# Fitting a minibinder to a rubrerythrin domain

The starting design was a helical minibinder of 63 residues, set against a rubrerythrin diiron-binding domain-containing protein from a Chloroflexota bacterium. All structures and outcomes here are model predictions, untested by experiment.

Target sequence: MSVLDVLKKGMSTEIWGMRFYEQAAARTQAEDGKRVFESLVKEEQTHLEILCGEYAAVTQGKGCVTLEEARALAGTVDPTAIFPEAQAAEQLIPPDFSDEQALKMALDFEERGYAAYTQAAEEATTPHEKAMWAFLAKAEDKHYTFIQKTLEFLTTNGVWYFDEKELPFFEG

Starting binder: DEDEEEEFARLFEKAMKKKGDDDSDLVDYIIDFIDDNNLDLEDFAAYFSKSFIRAIIRYLKRL

Backbone model:
Amino acid sequence: MSVLDVLKKGMSTEIWGMRFYEQAAARTQAEDGKRVFESLVKEEQTHLEILCGEYAAVTQGKGCVTLEEARALAGTVDPTAIFPEAQAAEQLIPPDFSDEQALKMALDFEERGYAAYTQAAEEATTPHEKAMWAFLAKAEDKHYTFIQKTLEFLTTNGVWYFDEKELPFFEG
Amino acid sequence: DEDEEEEFARLFEKAMKKKGDDDSDLVDYIIDFIDDNNLDLEDFAAYFSKSFIRAIIRYLKRL
Repeated sequence: MSVLDVLKKGMSTEIWGMRFYEQAAARTQAEDGKRVFESLVKEEQTHLEILCGEYAAVTQGKGCVTLEEARALAGTVDPTAIFPEAQAAEQLIPPDFSDEQALKMALDFEERGYAAYTQAAEEATTPHEKAMWAFLAKAEDKHYTFIQKTLEFLTTNGVWYFDEKELPFFEG
Repeated sequence: DEDEEEEFARLFEKAMKKKGDDDSDLVDYIIDFIDDNNLDLEDFAAYFSKSFIRAIIRYLKRL
């Protein structure tokens, strides 16, 4: 796969991830639960900004430099390729899913993102590309750990726990 | 730009001095990657997109 193809795939994945976390936040009733998912939207937005910046650099500024352009790329991807339970682009989480089930969907998404970015780092031909992909992979790993802790707290105590220290890019 | 590269370098060096085990694994990763690829801190900052360096700055300010 070309560098541009890998970048486009990454951007599409991040945009669908943002859509997923936006929908998860909107459906979640508890304020701390909304904050968990809203924080992950911002995390995925940071990933998208990194990818768009690299895409613009590789294409000498001709490519995706705006979220609107990045979203146009995402519109060509079947959401069930990323979220198998999706019923539509606007309903990535089945309406009868619990908060626990939504968090498990998030874990699967972050784990696949980690694997994809790890592979991109292994296949990259320059130190700069390797570092970017490896950093994104590490960020996805921290997201996985954050979501896993959140899920364990919810299942153990029946309430949400939010600790923004676990998120690499959280701004409060 | 040069101001952002300088801010990155300053924040990264500060983070290295304050490094704790729990919150520095991304810092450790950057150190390891720089070492593994025979880069220096200037090379790391100068070769990435502004979006990437800004994201790292945001992370480092949190530490």

The binder's helix 2 lay along the target helix running from P127 to K142, where binder D25 formed salt bridges with K138 and K142. Binder Y47 and F48 sat by target H128. From helix 4, F52 touched target I50, M132 and F135, while R58, Y59 and R62 reached the target's C-terminal tail.

Each mutant was made from, and compared with, the best design so far. Replacements always refer to binder residues.

## Helix 4 and its surroundings

Y59L, in helix 4, left the score essentially unchanged. Tyrosine had rested on target P168 and F169; leucine kept P168 and exchanged F169 for F135, while binder D25 lost its salt bridge to target K138. A nonaromatic hydrophobic side chain apparently could serve here too, but the starting design was retained.

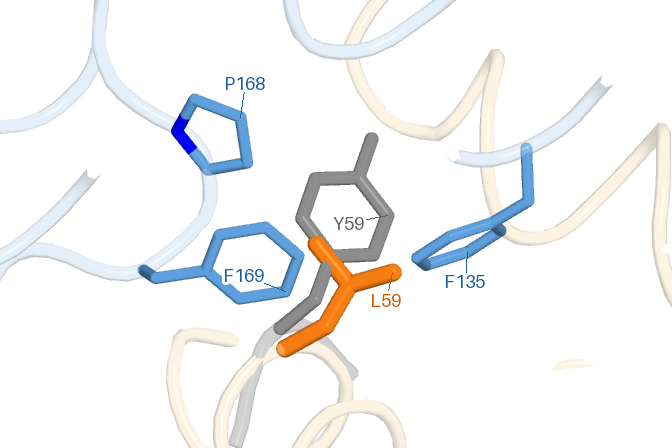
Y59L beside target F135, P168 and F169, with the old side chain gray, the new one orange and target residues blue. Here and below, any dashes link polar atoms that lie close in one sampled model; the description keeps to bonds found in a majority of the models.

M16K+S49T was favored by the calculation and became the best design so far. Position 16, in helix 1, had no lasting target contact with either residue. In the loop before helix 4, threonine lay against target G53 as serine had, and elsewhere binder R62 gained packing on target F169. These contacts neither clearly explained the gain nor showed which replacement produced it.

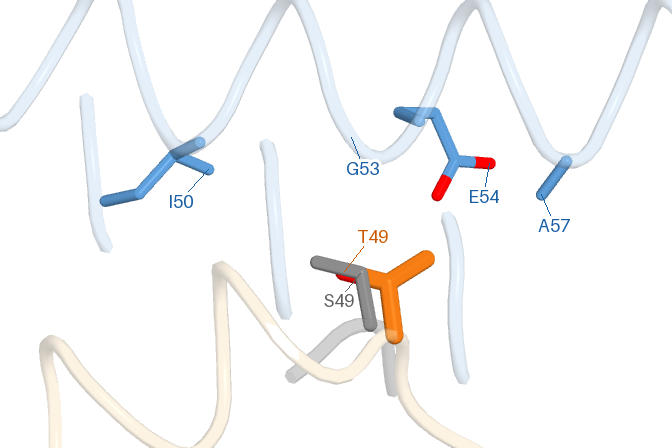
S49T with target I50, G53, E54 and A57.

F33K+A55D was strongly disfavored by the calculation, and the model could no longer place the binder reliably. F33, in helix 2, had covered target P127 and A131, and A55, in helix 4, had touched target I50 and F169. Both replacements brought charge to nonpolar surfaces, where shedding water is costly, so either could have been responsible.

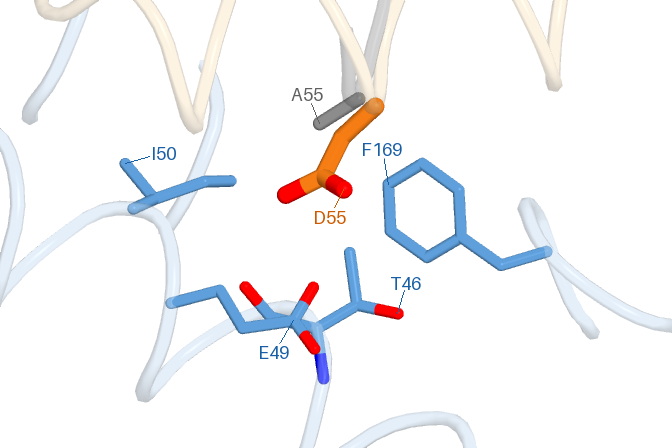
A55D laid onto the earlier design's pose, near target T46, E49, I50 and F169.

Y29A+F33V, both in helix 2, was superior by the score and was carried forward. Alanine still touched target A134, and valine kept target P127 and A131 while adding K130. Binder L39 now reached target P127, and binder F44 reached P127 and H128. Removing the bulky rings may have let this face settle closer, although the two replacements were not tested separately.

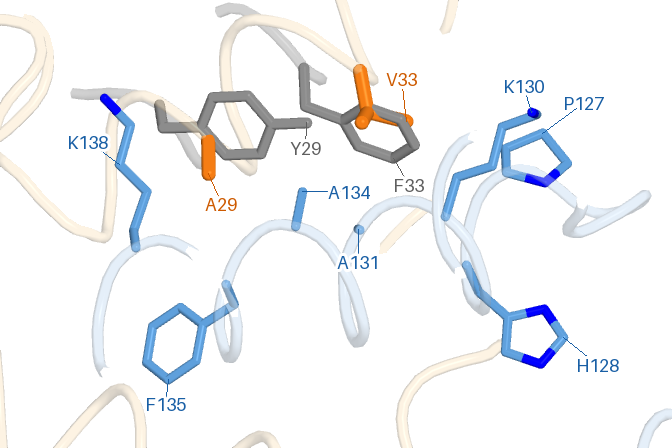
Y29A+F33V with target P127, H128, K130, A131, A134, F135 and K138.

T49I+R62Y was predicted to diminish binding sharply, and no dependable pose emerged. Binder T49 had lain on target G53. R62, at the end of helix 4, had packed against target F169 and F170 and hydrogen-bonded to the backbone of L167 and F170. Tyrosine cannot reproduce arginine's array of hydrogen-bond donors, a plausible cause, though the bulkier, nonpolar isoleucine may also have contributed.

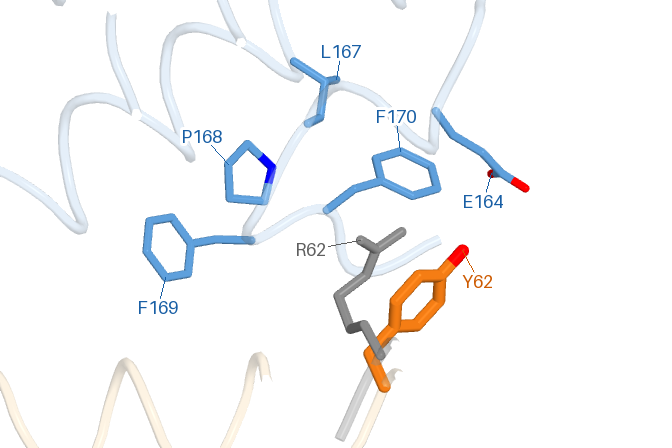
R62Y superimposed on the earlier design's pose, with target E164, L167, P168, F169 and F170.

## The patch around target P127 and H128

A29F+L39D was inferior by the score. Phenylalanine added target K138 to alanine's contact with A134, but aspartate, in the loop after helix 2, gave up leucine's contact with target P127. Elsewhere, binder A55 gained target F169 and binder L26 lost target A139. Renewed bulk in helix 2 or the new charge in the loop could have been the burden.

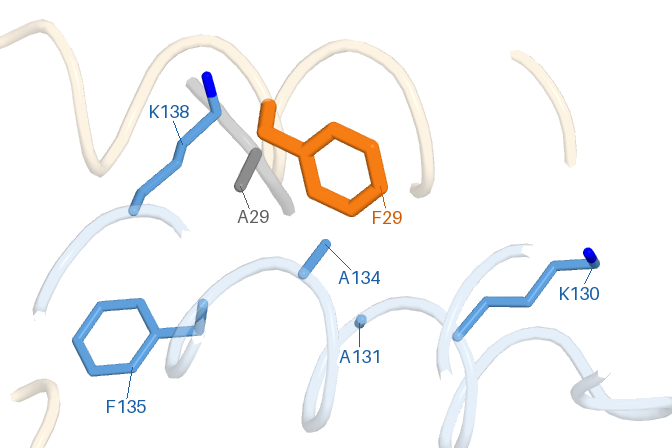
A29F beside target K130, A131, A134, F135 and K138.

The calculation disfavored N37I+F48I. At position 37 in helix 2, isoleucine touched target P127 just as asparagine had. At loop position 48, it failed to maintain phenylalanine's packing on target H128 and A131. Binder A29 also left target A134, and binder V33 and L39 left P127. The shorter, branched side chain at 48 may have loosened the patch, but its effect was not isolated.

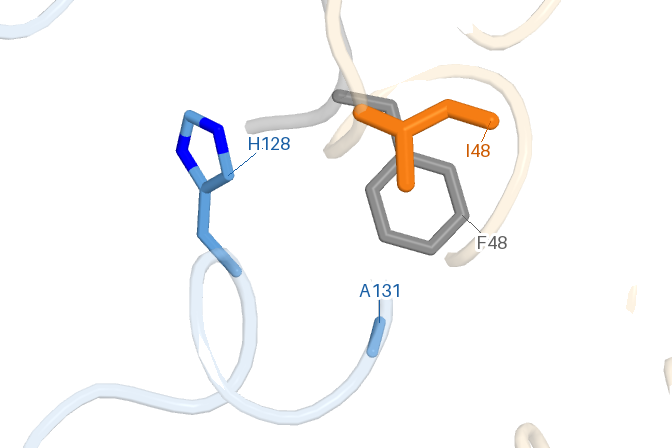
F48I with target H128 and A131.

F44W, in helix 3, was predicted to diminish binding. Phenylalanine had nestled against target P127, H128 and A131, whereas tryptophan made no consistent target contact. A new salt bridge between binder D25 and target K142 did not compensate. As a lone replacement, this gave more direct evidence, suggesting that the larger ring did not fit the space.

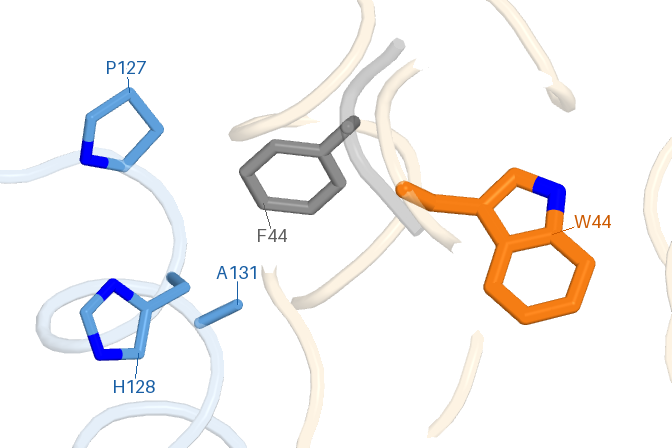
F44W near target P127, H128 and A131.

With L39A, the calculation showed no real preference, and leucine stayed. Alanine lost the loop's contact with target P127, so that contact seemed dispensable. Its loss alone was therefore an unlikely explanation for the earlier A29F+L39D result.

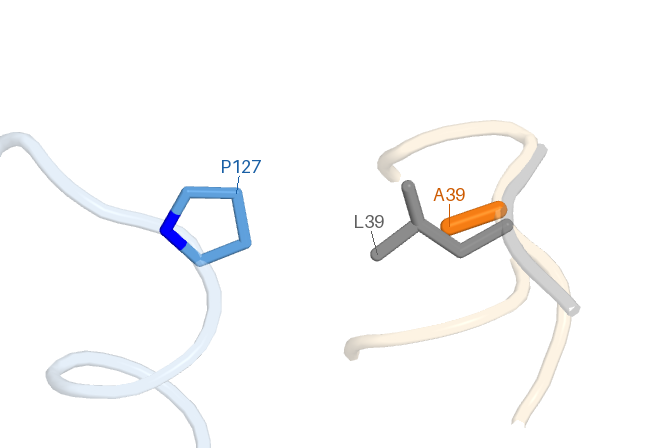
L39A beside target P127.

## Around target F135 and K138

S51D+F52V, in helix 4, was far inferior by the score and left the binder's position uncertain. S51 had only grazed target E49, I50 and G53, while F52 had spanned target I50, A131, M132 and F135. Valine was probably too short to bridge those two target helices, and aspartate may have been repelled by target E49.

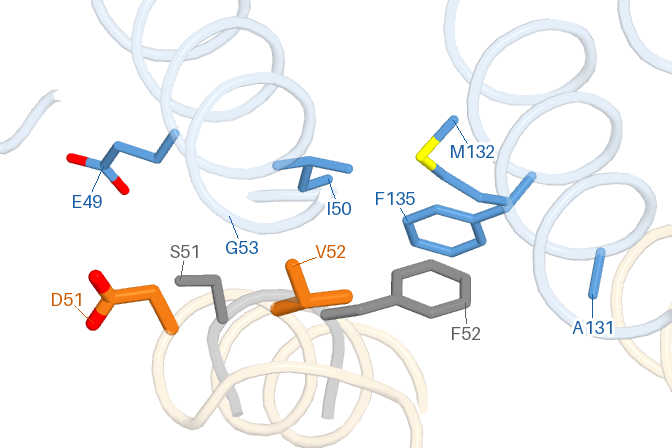
S51D+F52V with target E49, I50, G53, A131, M132 and F135.

S24T, in the loop before helix 2, was predicted to boost binding, and this mutant became the best design so far. Serine had brushed target K138 and K142, yet threonine had no persistent target contact. Nearby, binder D25 gained packing on K138 and a salt bridge to K142, binder I30 gained target A131, and binder L26 lost K142. The benefit was probably indirect, with branched threonine adjusting how the loop presented helix 2.

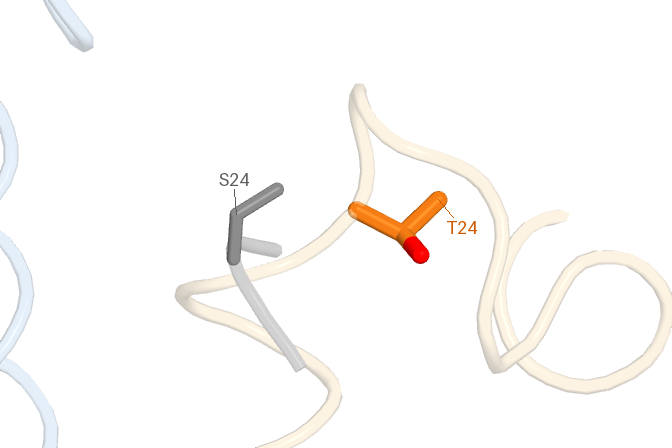
S24T with the old binder laid onto the new pose, and no target residue close enough to be drawn.

L26P, early in helix 2, proved inferior by the score. Proline kept leucine's contacts with target F135, K138 and A139 but traded P168 for K142. Binder D23 gained a backbone hydrogen bond to K138; however, binder D25 lost its K138 packing and K142 salt bridge, and binder F52 lost target A131. Proline's shorter reach and constrained backbone may have shifted the start of the helix.

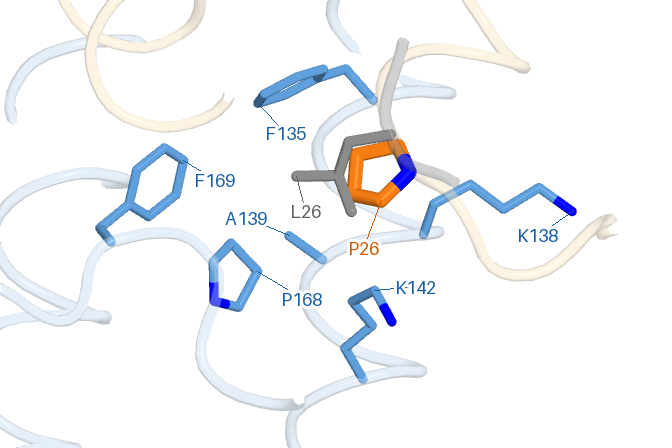
L26P among target F135, K138, A139, K142, P168 and F169.

The calculation heavily disfavored N37E+F52M. Glutamate preserved the contact with target P127, and methionine kept target I50, M132 and F135, losing only A131. So small a change in contacts did not account for so large a drop. Flexible methionine may have filled the site less well than a rigid ring, or the charge at 37 may have been costly.

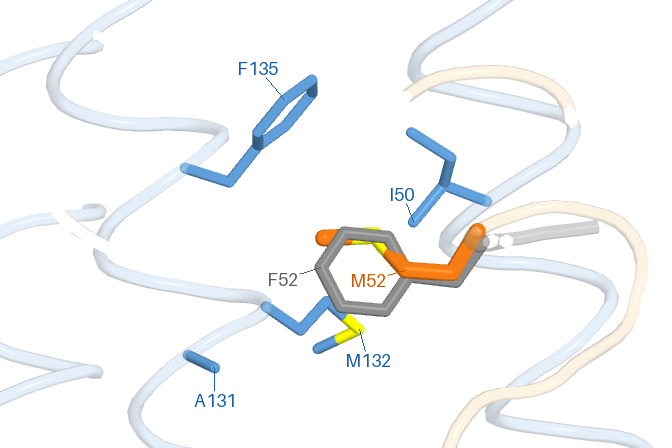
F52M with target I50, A131, M132 and F135.

## The target's C-terminal tail

S51G+R58H, both in helix 4, was predicted to diminish binding. Arginine had hydrogen-bonded to target T46 and formed salt bridges with E49 and E171. Histidine, shorter and mostly neutral, lost these, instead packing on target F169 and E171 and bonding to the F170 backbone. Glycine gave up serine's faint contacts, while binder T49 left target G53 and binder F52 left A131. Lost charge pairing and a more flexible helix were both plausible causes.

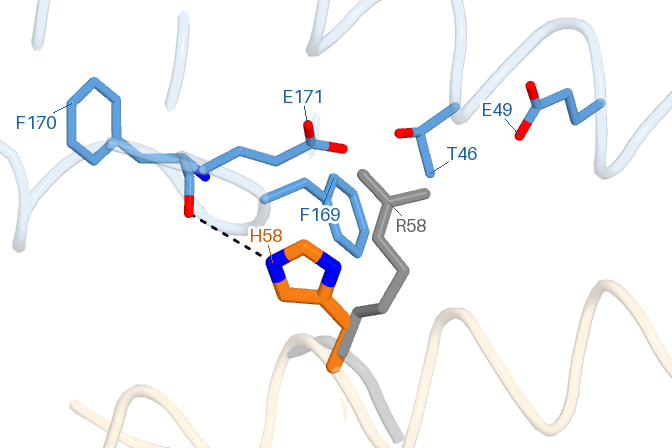
R58H near target T46, E49, F169, F170 and E171.

A55I+R62E fell far behind by the score. Isoleucine extended alanine's contact with target I50 to T46 and F169. Arginine had packed along the tail and hydrogen-bonded to the backbone of target E164, L167, P168 and F170; glutamate merely skimmed F170. Binder R58 also lost its bond to target T46, and binder I30 and F52 lost A131. Glutamate cannot donate hydrogen bonds to backbone carbonyls, though crowding at 55 may have added to the damage.

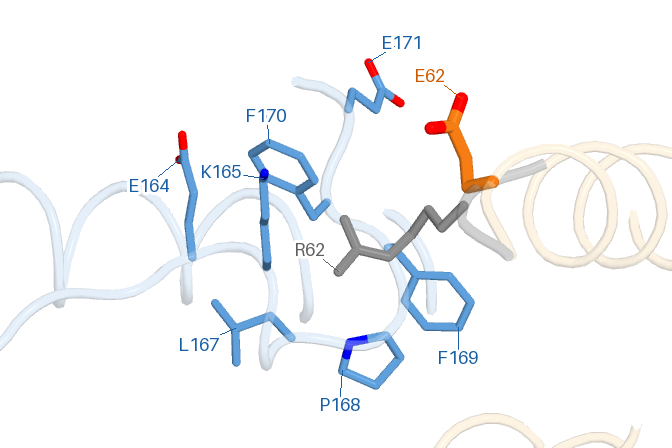
R62E with target E164, K165, L167, P168, F169, F170 and E171.

For Y59F+R62A, the model predicted greatly diminished binding. Phenylalanine retained target P168 and F169 and added F135 and K142, but alanine kept only a glancing contact with P168. The salt bridge to target K142 passed from binder D25 to D23, and binder L26 lost target A139 and P168. Since position 59 had earlier tolerated leucine, losing arginine's hold on the tail was the likelier cause.

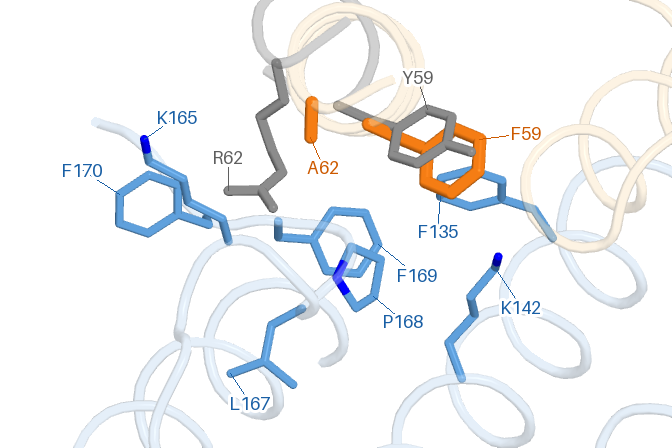
Y59F+R62A with target F135, K142, K165, L167, P168, F169 and F170.

## The surface near target H128 and A131

I30M+F48A was disfavored by the calculation. In helix 2, methionine kept isoleucine's contact with target F135 but lost A131. Alanine at 48 no longer reached target H128 or A131, and binder V33 and F44 came away from target P127. As with N37I+F48I, this suggested that the ring at 48 supported the surrounding patch, though methionine could have shared the blame.

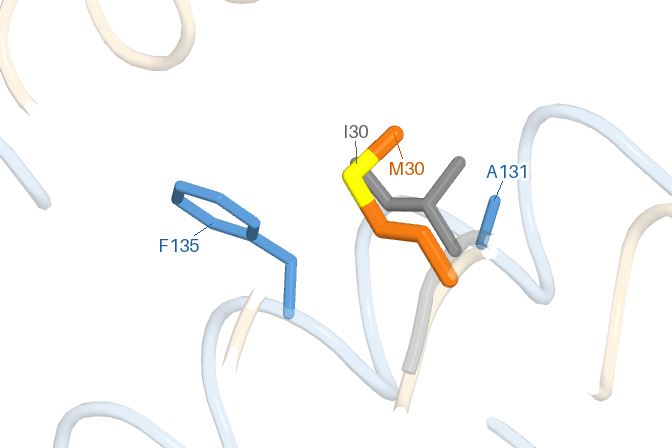
I30M beside target A131 and F135.

Y47H, in helix 3, was about level by the score and was not kept. Histidine packed against target H128 as tyrosine had, suggesting that either ring was adequate.

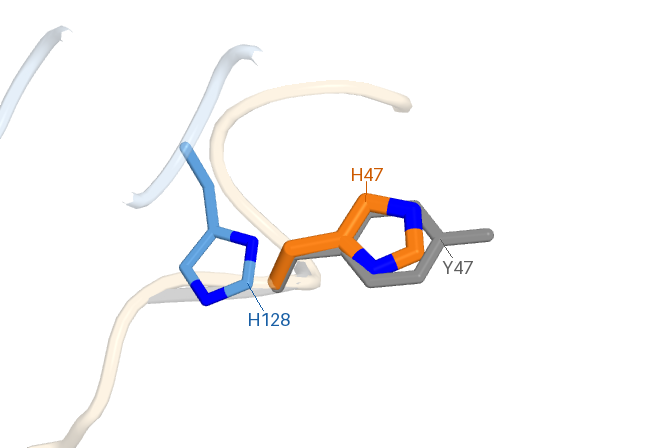
Y47H next to target H128.

## What this target wants from a binder

The best design overall carried M16K+S24T+Y29A+F33V+S49T. It was far superior to the start by the score, with a confidently predicted interface.

Final binder: DEDEEEEFARLFEKAKKKKGDDDTDLVDAIIDVIDDNNLDLEDFAAYFTKSFIRAIIRYLKRL

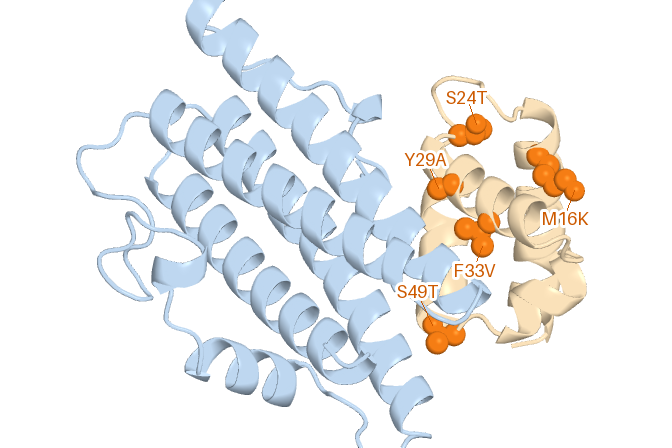
The final complex, with the target pale blue, the binder pale orange and side chains that differ from the start as orange spheres.

The predictions favored a close-fitting hydrophobic face. Binder F44 and F48 covered the patch around target H128 and A131, F52 bridged target I50, M132 and F135, and L26, I30 and I56 also met F135. Phenylalanine was preferred at 44, 48 and 52, and leucine at 26. Smaller side chains at 29 and 33 were favored together, and alanine remained the choice at 55.

At the edges, the predictions favored arginine at 58, facing target E49 and E171, and at 62, bonding to the tail's backbone. Threonine at 24 was favored, apparently helping binder D25 meet target K138 and K142. Positions 39, 47 and 59 each tolerated an alternative.

The calculations argued against tryptophan at 44 and proline at 26. They also discouraged adding charge to the nonpolar face or replacing F48, F52, R58 or R62, although that evidence came from paired replacements and was less certain for any one position.